# Nanobody mutations at the surface of a cupin domain

The target was a cupin type-2 domain-containing protein from the Parcubacteria group: MKYFRANQHDVIDNINFRNVVYTAKHIQIVFMSVPAGEEIGEEVHDKHDQTFVIVAGEAKVIIGAEKIPVHPGDLIVIPVGVYHNVKSLGPHDLKMYSFCSPPHHPPKTIHPTRESAVSFQEH

The starting binder was a nanobody (VHH): EVQLVESGGGLVQAGGSLRLFCAASGFTFSDYHMAWLRQAPGKRREWVALIDEDGRIYYADSVKDRFTISRDNAKNTVSLQMNSLKPEDTAIYFCARQGEGPKILWGQGTQVTVSS

Modelled complex:
């Protein structure tokens, strides 16, 4: 595949909690939708940096005691080794995409809900 | 041309059953996740069931144990068996194709109406 191209409308149209839409050698692109009032869940990554780009909805990124409000158009990088969470504040769903650098999830991973993502990762 | 065509919708009494079908054409069917979603009047589209390209199956809690998704890669079809139907299952049901790439492909939908 020669290239990947998407628009912010494609991110807004995504209804899956996690959808790995493209996996290259050095980066992976993931579309995310987090329902209003829900969250990604606290995590830390030992092998990749993660960039989030907010497309729609209001959220806060939690790093230790810091609660960082993020808005549509914002970009935030969470370096490897940093514990974090992302909470969707509402009233609208949080629509965003992320880069995993290098790739983290199996290609084509799809999790319709947070619950389905937790079931996969408990092993 | 890539197409998804739903069928099997209709009017059914509460406690009854329906089987929905989705016929796919114009792409390599076995390479994609297939899903059913639904939209009731005045509500947002919600996820119902998904069967991934490896055959793993996921259900929304509201339909678990009542609905069964299956796929037939030889016939390029995905189906949804709906048992013990309730009035709250009334909606337009959509077949969806998902996979690598930014876009979700939708069918036009089929109406399911469950009368009390």
């Amino acid at each position: 595949m020669k290239y990947f191209r998407a628009n912010q409308h494609d991110v807004i149209d995504n209804i899956n909690f996690r959808n790995v839409v493209y996996t290259a050698k050095h980066i992976q692109i993931v579309f995310m939708s987090v329902p209003a009032g829900e969250e990604i869940g606290e995590e830390v990554h030992d092998k990749h940096d993660q960039t989030f780009v907010i497309v729609a909805g209001e959220a806060k990124v939690i790093i230790g005691a810091e609660k960082i409000p993020v808005h549509p158009g914002d970009l935030i990088v969470i370096p490897v080794g940093v514990y974090h969470n992302v909470k969707s504040l509402g009233p609208h769903d949080l629509k965003m995409y992320s880069f995993c650098s290098p790739p983290h999830h199996p290609p084509k991973t799809i999790h319709p809900t947070r619950e389905s993502a937790v079931s996969f990762q408990e092993h | 041309e890539v197409q998804l065509v739903e069928s099997g919708g209709g009017l059914v009494q509460a406690g009854g059953s329906l089987r929905l079908f989705c016929a796919a054409s114009g792409f390599t069917f076995s390479d994609y996740h297939m899903a059913w979603l639904r939209q009731a009047p005045g509500k947002r589209r919600e996820w119902v069931a998904l069967i991934d390209e490896d055959g793993r199956i996921y259900y929304a809690d509201s339909v678990k144990d009542r609905f069964t998704i299956s796929r037939d890669n030889a016939k390029n079809t995905v189906s949804l068996q709906m048992n013990s139907l309730k009035p709250e299952d009334t909606a337009i049901y959509f077949c969806a194709r998902q996979g690598e790439g930014p876009k979700i492909l939708w069918g036009q939908g089929t109406q399911v109406t469950v009368s009390s």

The site included the target's K108, I110 and P112 in a loop, S116 and F120 in a helix, and a patch formed by F4, A6, D10 and F31. The nanobody met it with all three CDRs and some framework residues. Numbering runs sequentially along each chain rather than by an antibody scheme.

All structures and binding effects here were computed and would need confirming by experiment. Each trial mutated the reference, meaning the best design up to that point, and was compared with it.

## The target's K108 and the surrounding CDRs

The first trial was D31→Q/Y58→K/K103→R. In the binder, D31 of CDR1 made a backbone hydrogen bond to the target's K108, Y58 of CDR2 rested against S116, and K103 of CDR3 formed a salt bridge with D10. The reference was predicted to remain much the better binder. The variant could not be placed reliably on the target, and no single mutation could be blamed.

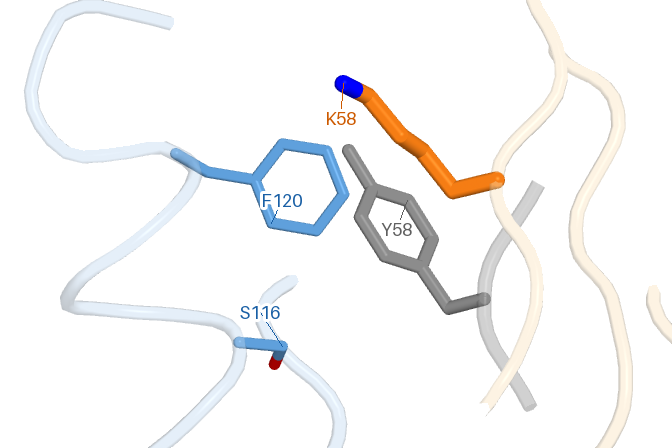
Y58→K near target S116 and F120, with the old side chain gray, the new one orange and target residues blue. Only one of the repeated predictions is pictured each time, with dashes for its possible hydrogen bonds; the text goes by what most predictions agree on, which may be fewer bonds.

The next trial, E53→I, removed a CDR2 salt bridge with the target's K108. It seemed to help predicted binding, and the variant became the reference. Isoleucine lay against the same lysine. Lysine carries its charge on a long hydrocarbon stem, and covering that stem may have been worth more than a salt bridge competing with water.

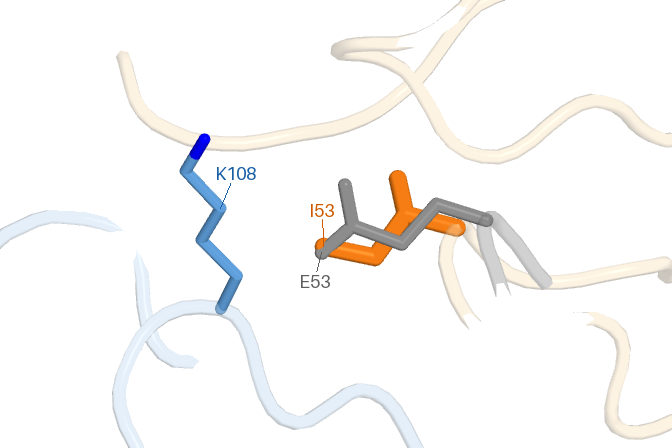
E53→I beside target K108.

G99→D altered a CDR3 glycine that only brushed the target's N19. The computed change in binding was a large decrease, with no dependable arrangement of the complex. So faint a contact did not explain the loss. The loop may have needed glycine's backbone freedom, or lacked room for a charged side chain.

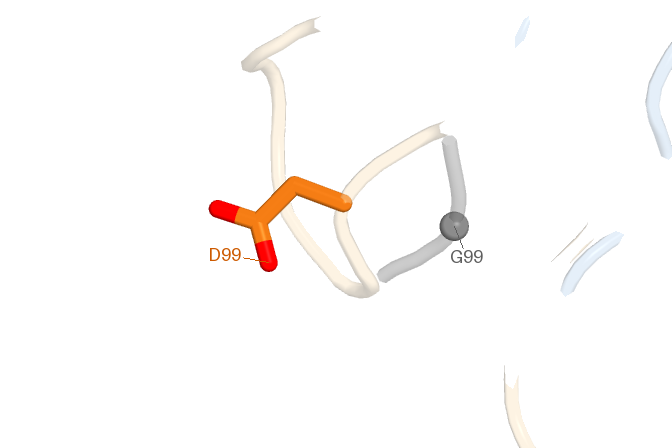
G99→D laid onto the earlier design's pose, with no target residue close enough to be drawn.

H33→D/Y58→L/G101→K spanned all three CDRs. The binder's H33 hydrogen-bonded to the backbone of target K108 and leaned on K108 and I110, Y58 touched P112 and S116, and G101 shared a backbone hydrogen bond with V21. Engineered into the reference, these mutations greatly loosened predicted binding. No credible complex emerged, so their effects could not be separated.

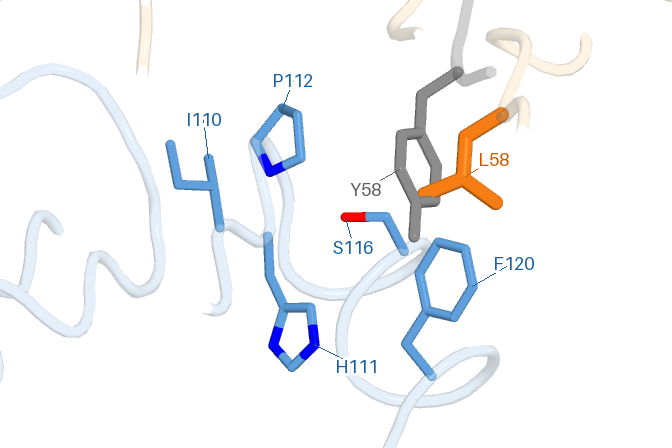
Y58→L near target I110, H111, P112, S116 and F120.

## The F4–F31 patch and CDR1

P102→M replaced the CDR3 proline that nestled among the target's F4, A6, D10 and F31. Predicted affinity fell sharply. Methionine kept no lasting contact there. Elsewhere, the binder's E100 gained contact with Y22 and a hydrogen bond to the backbone of T23, while its L50 left P112. These shifts suggested that a long side chain fitted poorly and disturbed the binder's seating.

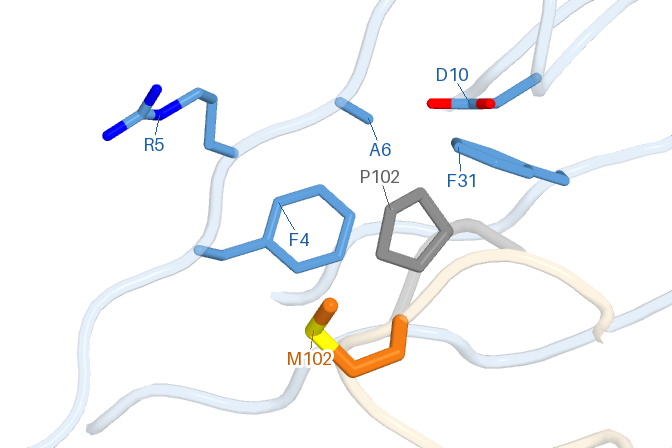
P102→M near target F4, R5, A6, D10 and F31.

P102→K put a positive charge in place of the same proline, whose neighbors included the acidic D10. Against the target, it made for a worse predicted binder, though less severely than methionine. Lysine also failed to settle against the patch. A potential charge partner was apparently not enough to make a long, flexible side chain fit.

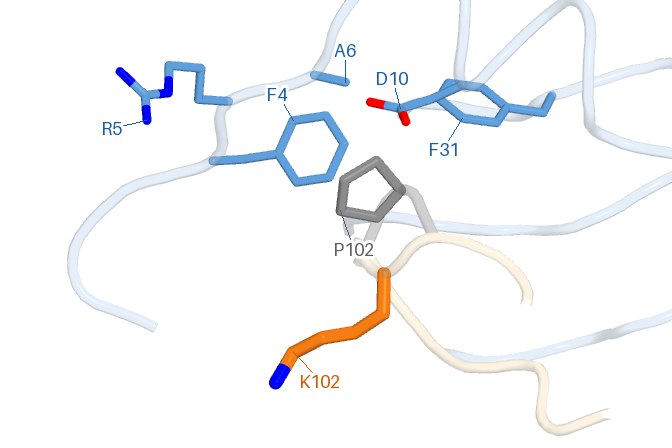
P102→K near target F4, R5, A6, D10 and F31.

H33→G removed the CDR1 ring that touched the target's K108 and I110 and hydrogen-bonded to the K108 backbone. The reference was predicted to be far the stronger binder, and the variant's position on the target was uncertain. Histidine offers a flat surface and a directed hydrogen bond together, and losing both probably removed an anchor.

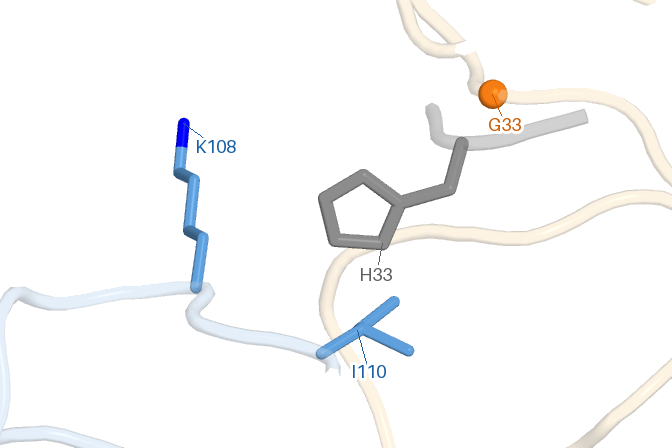
H33→G beside target K108 and I110.

P102→F offered an aromatic ring in place of the proline lying against target F4, A6, D10 and F31. This seemed to hurt predicted binding badly. Phenylalanine kept those contacts and added R5, but the binder's G101 lost its backbone hydrogen bond to V21. The bulky ring may have propped the loop out of position, a reminder that touching more residues need not mean fitting better.

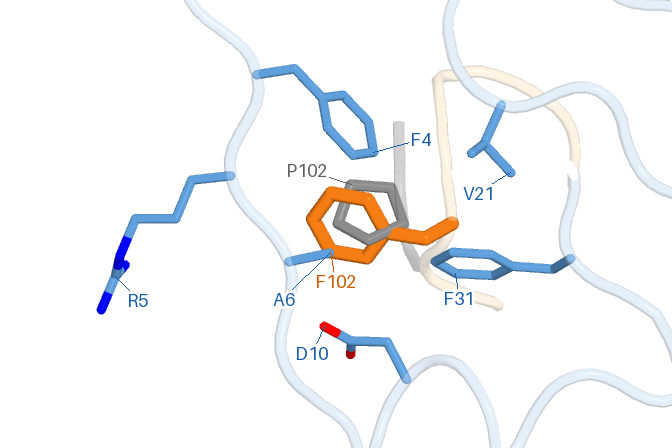
P102→F among target F4, R5, A6, D10, V21 and F31.

## CDR2 and CDR3 along the target's loops and helices

R56→V shortened a CDR2 side chain that lay against the target's F120. Computed binding showed essentially no change, and the reference kept arginine. Valine made no persistent contact, suggesting that the arginine's contact with F120 had contributed little.

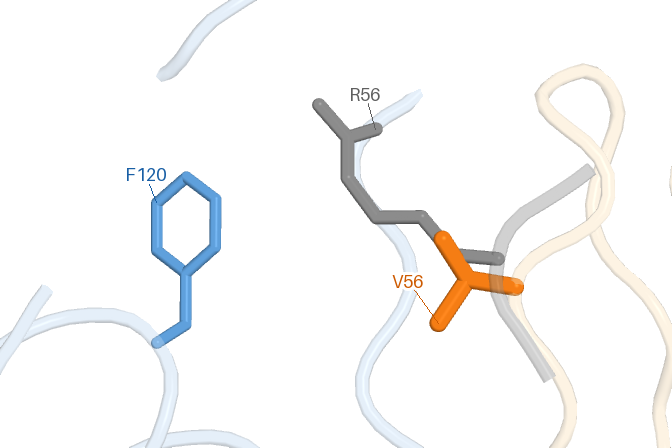
R56→V near target F120.

In D31→G/I53→Y/P102→W, the binder's D31 was by now only grazing target K108, I53 lay against that lysine, and P102 occupied the F4–F31 patch. Together the mutations greatly weakened predicted binding and left no trustworthy model of the complex. Tryptophan was a plausible suspect, given the other large residues tried at 102, but this trial did not isolate it.

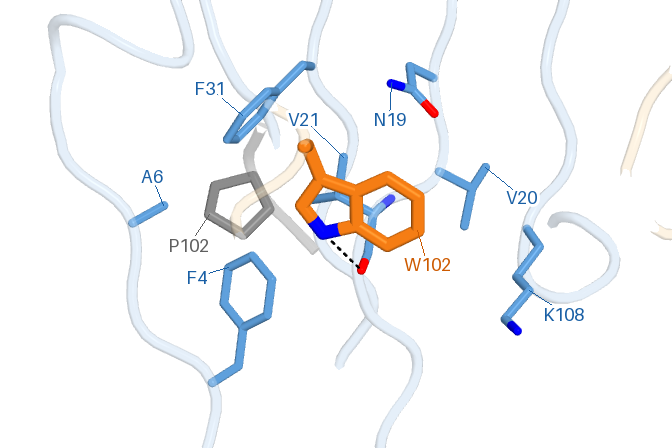
P102→W with target F4, A6, N19, V20, V21, F31 and K108.

G101→T added a branched side chain to the CDR3 glycine whose backbone bonded to the target's V21. Predicted affinity increased, and this variant became the reference. Threonine only skimmed F4 and V21, without the earlier backbone bond, while the binder's E100 gained a hydrogen bond to T23. Threonine restricts backbone motion and may have favored a useful loop shape, although the contacts alone did not settle the reason.

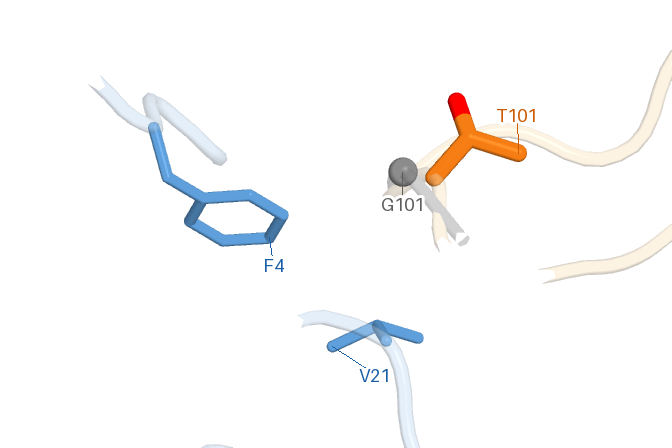
G101→T near target F4 and V21.

L50→V trimmed a CDR2 leucine that spanned the target's I110 and P112. It made for a poorer binder in the prediction. Valine retained P112 but lost I110, and a new contact between the binder's W47 and target I15 did not compensate. Leucine's extra reach probably mattered for covering this hydrophobic surface.

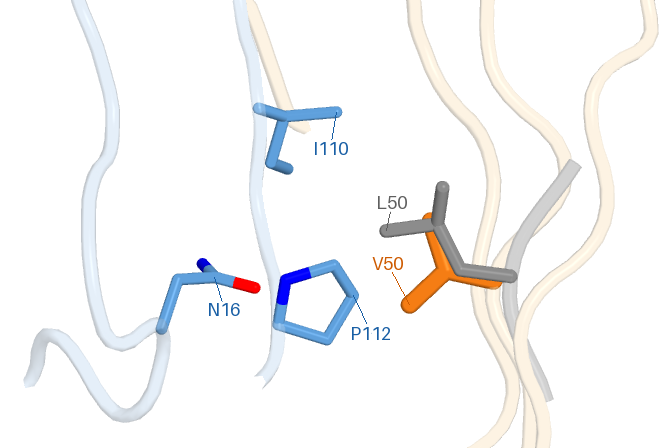
L50→V near target N16, I110 and P112.

H33→Q/G99→S/I104→Y changed the histidine at target K108 and I110, along with two CDR3 residues. G99 lightly touched N19, V20 and V21, and I104 lightly touched D13 and N14. The reference was predicted to outperform this variant by a wide margin, and no convincing bound position was found. Positions 33 and 99 had each been sensitive alone, but the loss here could not be apportioned.

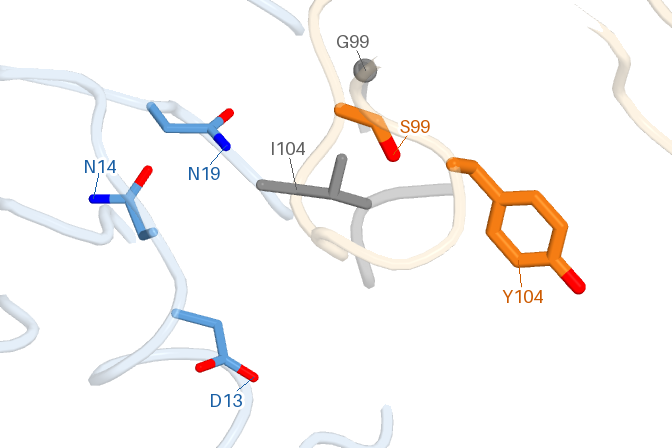
I104→Y and G99→S with target D13, N14 and N19.

Y58→F removed the hydroxyl from the CDR2 ring resting on the target's P112 and S116. It appeared neutral for predicted binding and was not carried forward. Phenylalanine preserved both contacts, which suggested that the ring did the work and the hydroxyl was dispensable.

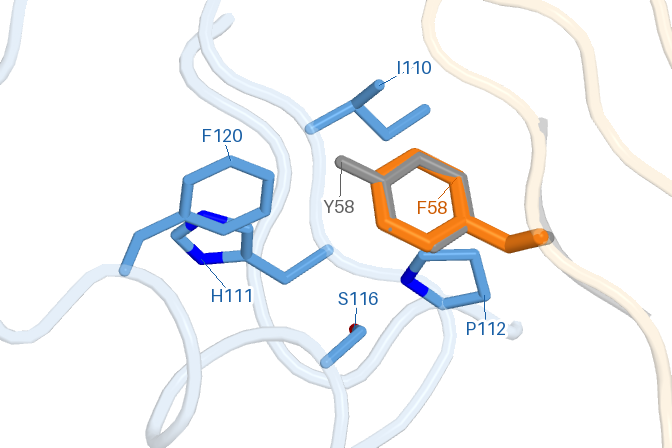
Y58→F near target I110, H111, P112, S116 and F120.

E100→Y replaced a CDR3 glutamate that touched the target's V21 and K108 and hydrogen-bonded to T23. The computed change in binding was a decrease. Tyrosine retained only the K108 contact. A flexible acidic side chain probably suited the space between the polar T23 and the positive K108 better than a rigid, neutral ring.

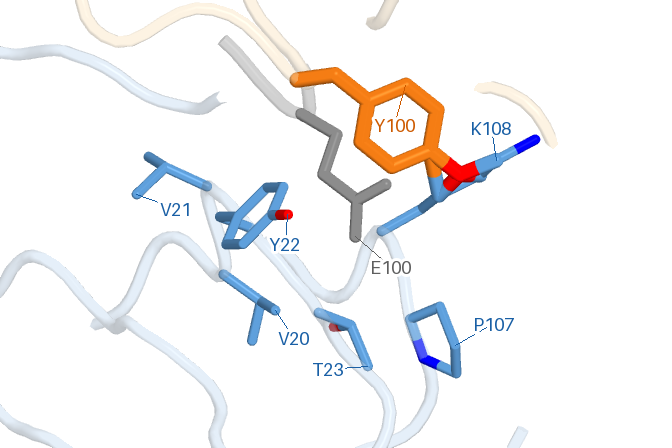
E100→Y with target V20, V21, Y22, T23, P107 and K108.

D31→G/Y58→W/P102→S changed the binder's aspartate grazing K108, its tyrosine on P112 and S116, and its proline in the F4–F31 patch. Introduced together, these mutations tightened predicted binding, and all three passed into the new reference.

G31 had no regular contact with the target. W58 covered T113 and F120 as well as P112 and S116, while S102 stayed against A6, D10 and F31 and added a hydrogen bond to D10. The framework's W47 gave up T113 but gained contacts with I15 and N16, including a hydrogen bond to the I15 backbone. A broader ring at 58 and a compact hydrogen-bond donor at 102 both made chemical sense, but no mutation could claim the gain individually.

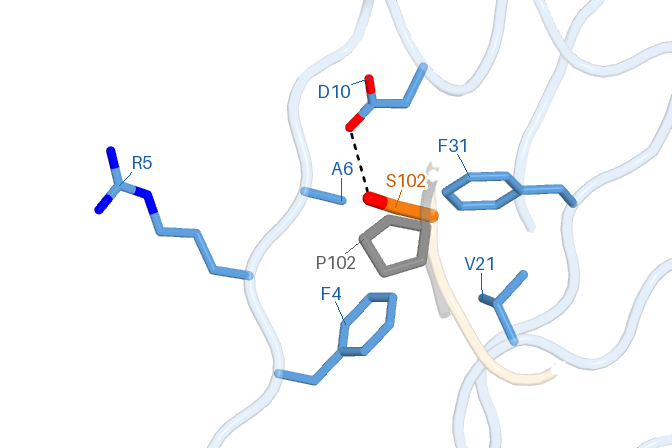
P102→S among target F4, R5, A6, D10, V21 and F31.

## Contacts at the target's I110 and I15

H33→K exchanged the CDR1 histidine at target K108 and I110 for a long, positive side chain. Affinity was predicted to drop steeply, and the binding arrangement became unreliable. As with glycine, the ring and its hydrogen-bonding geometry were gone, which probably explained much of the loss. Repulsion from the target's K108 may have added to it.

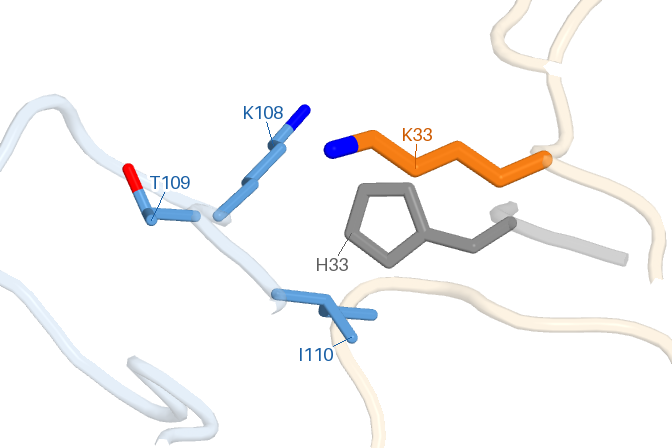
H33→K beside target K108, T109 and I110.

I104→L swapped a CDR3 isoleucine, now resting against the target's I15, for its isomer. This made for a far worse predicted binder, with no well-defined placement on the target. The contacts offered little explanation. Isoleucine branches closer to the backbone than leucine, so its shape may have supported the loop or its fit against I15.

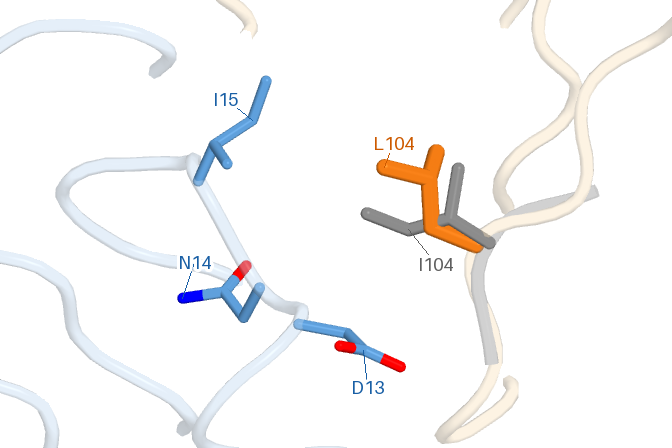
I104→L near target D13, N14 and I15.

H33→V/R56→T/I57→M combined a change to the histidine at target K108 and I110 with two in CDR2. There, R56 made glancing contact with F120 and H123, and I57 with F120. The reference was predicted to bind far better, and the variant's docking remained unresolved. Losing the histidine fitted the earlier results, although the CDR2 mutations could also have contributed.

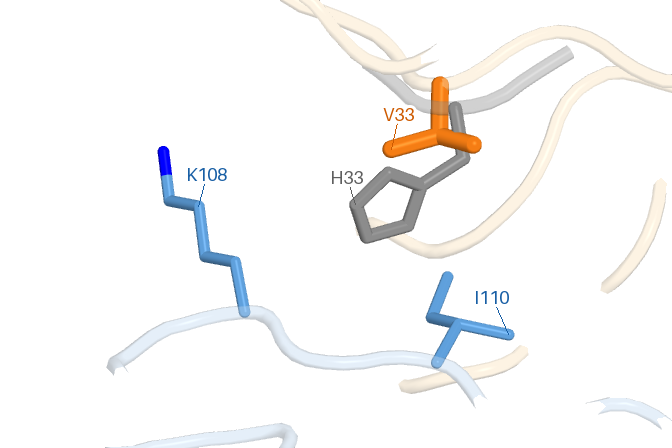
H33→V beside target K108 and I110.

## What the target wants from a binder

The best design overall carried D31→G/E53→I/Y58→W/G101→T/P102→S: EVQLVESGGGLVQAGGSLRLFCAASGFTFSGYHMAWLRQAPGKRREWVALIDIDGRIWYADSVKDRFTISRDNAKNTVSLQMNSLKPEDTAIYFCARQGETSKILWGQGTQVTVSS

It was predicted to bind far better than the starting nanobody, with moderate confidence in the modelled interface.

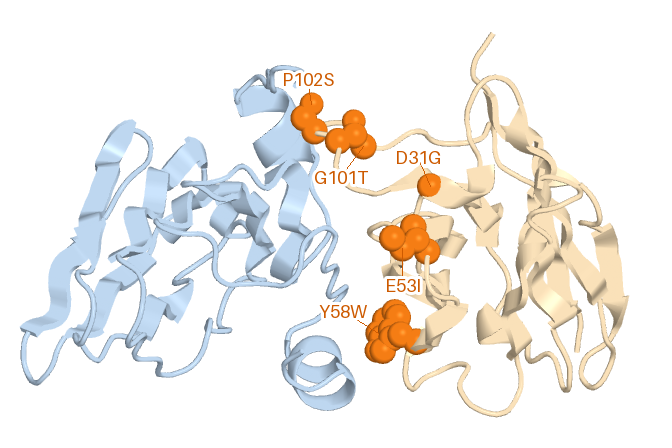
The whole final complex, with the target pale blue, the binder pale orange and side chains that differ from the start shown as orange spheres.

Along the target's K108–P112 loop, the predictions favored histidine at binder position 33 to bond with the backbone, isoleucine at 53 against the lysine, and leucine at 50 to reach both I110 and P112. At 58 they favored an aromatic ring, with tryptophan extending to F120 in the best combination. Binder positions 31 and 56 seemed less demanding.

In CDR3, they favored glycine at 99, glutamate at 100, threonine at 101 and isoleucine at 104, with a compact proline or serine at 102 facing the target's A6, D10 and F31. The binder's Q98 hydrogen bond to N16 and K103 salt bridge to D10 persisted, though neither was tested alone. The same held for framework contacts from L37 and W47 to target I15, and from R44 to D93. The binder's D61 lay near the like-charged E115, an untested possible weakness.

The predictions argued against replacing the binder's H33, shortening L50, placing aspartate at 99 or tyrosine at 100, or putting long or bulky side chains at 102. Even a conservative swap at 104 was costly in the models, which appeared to reward side-chain shape more than hydrophobicity alone.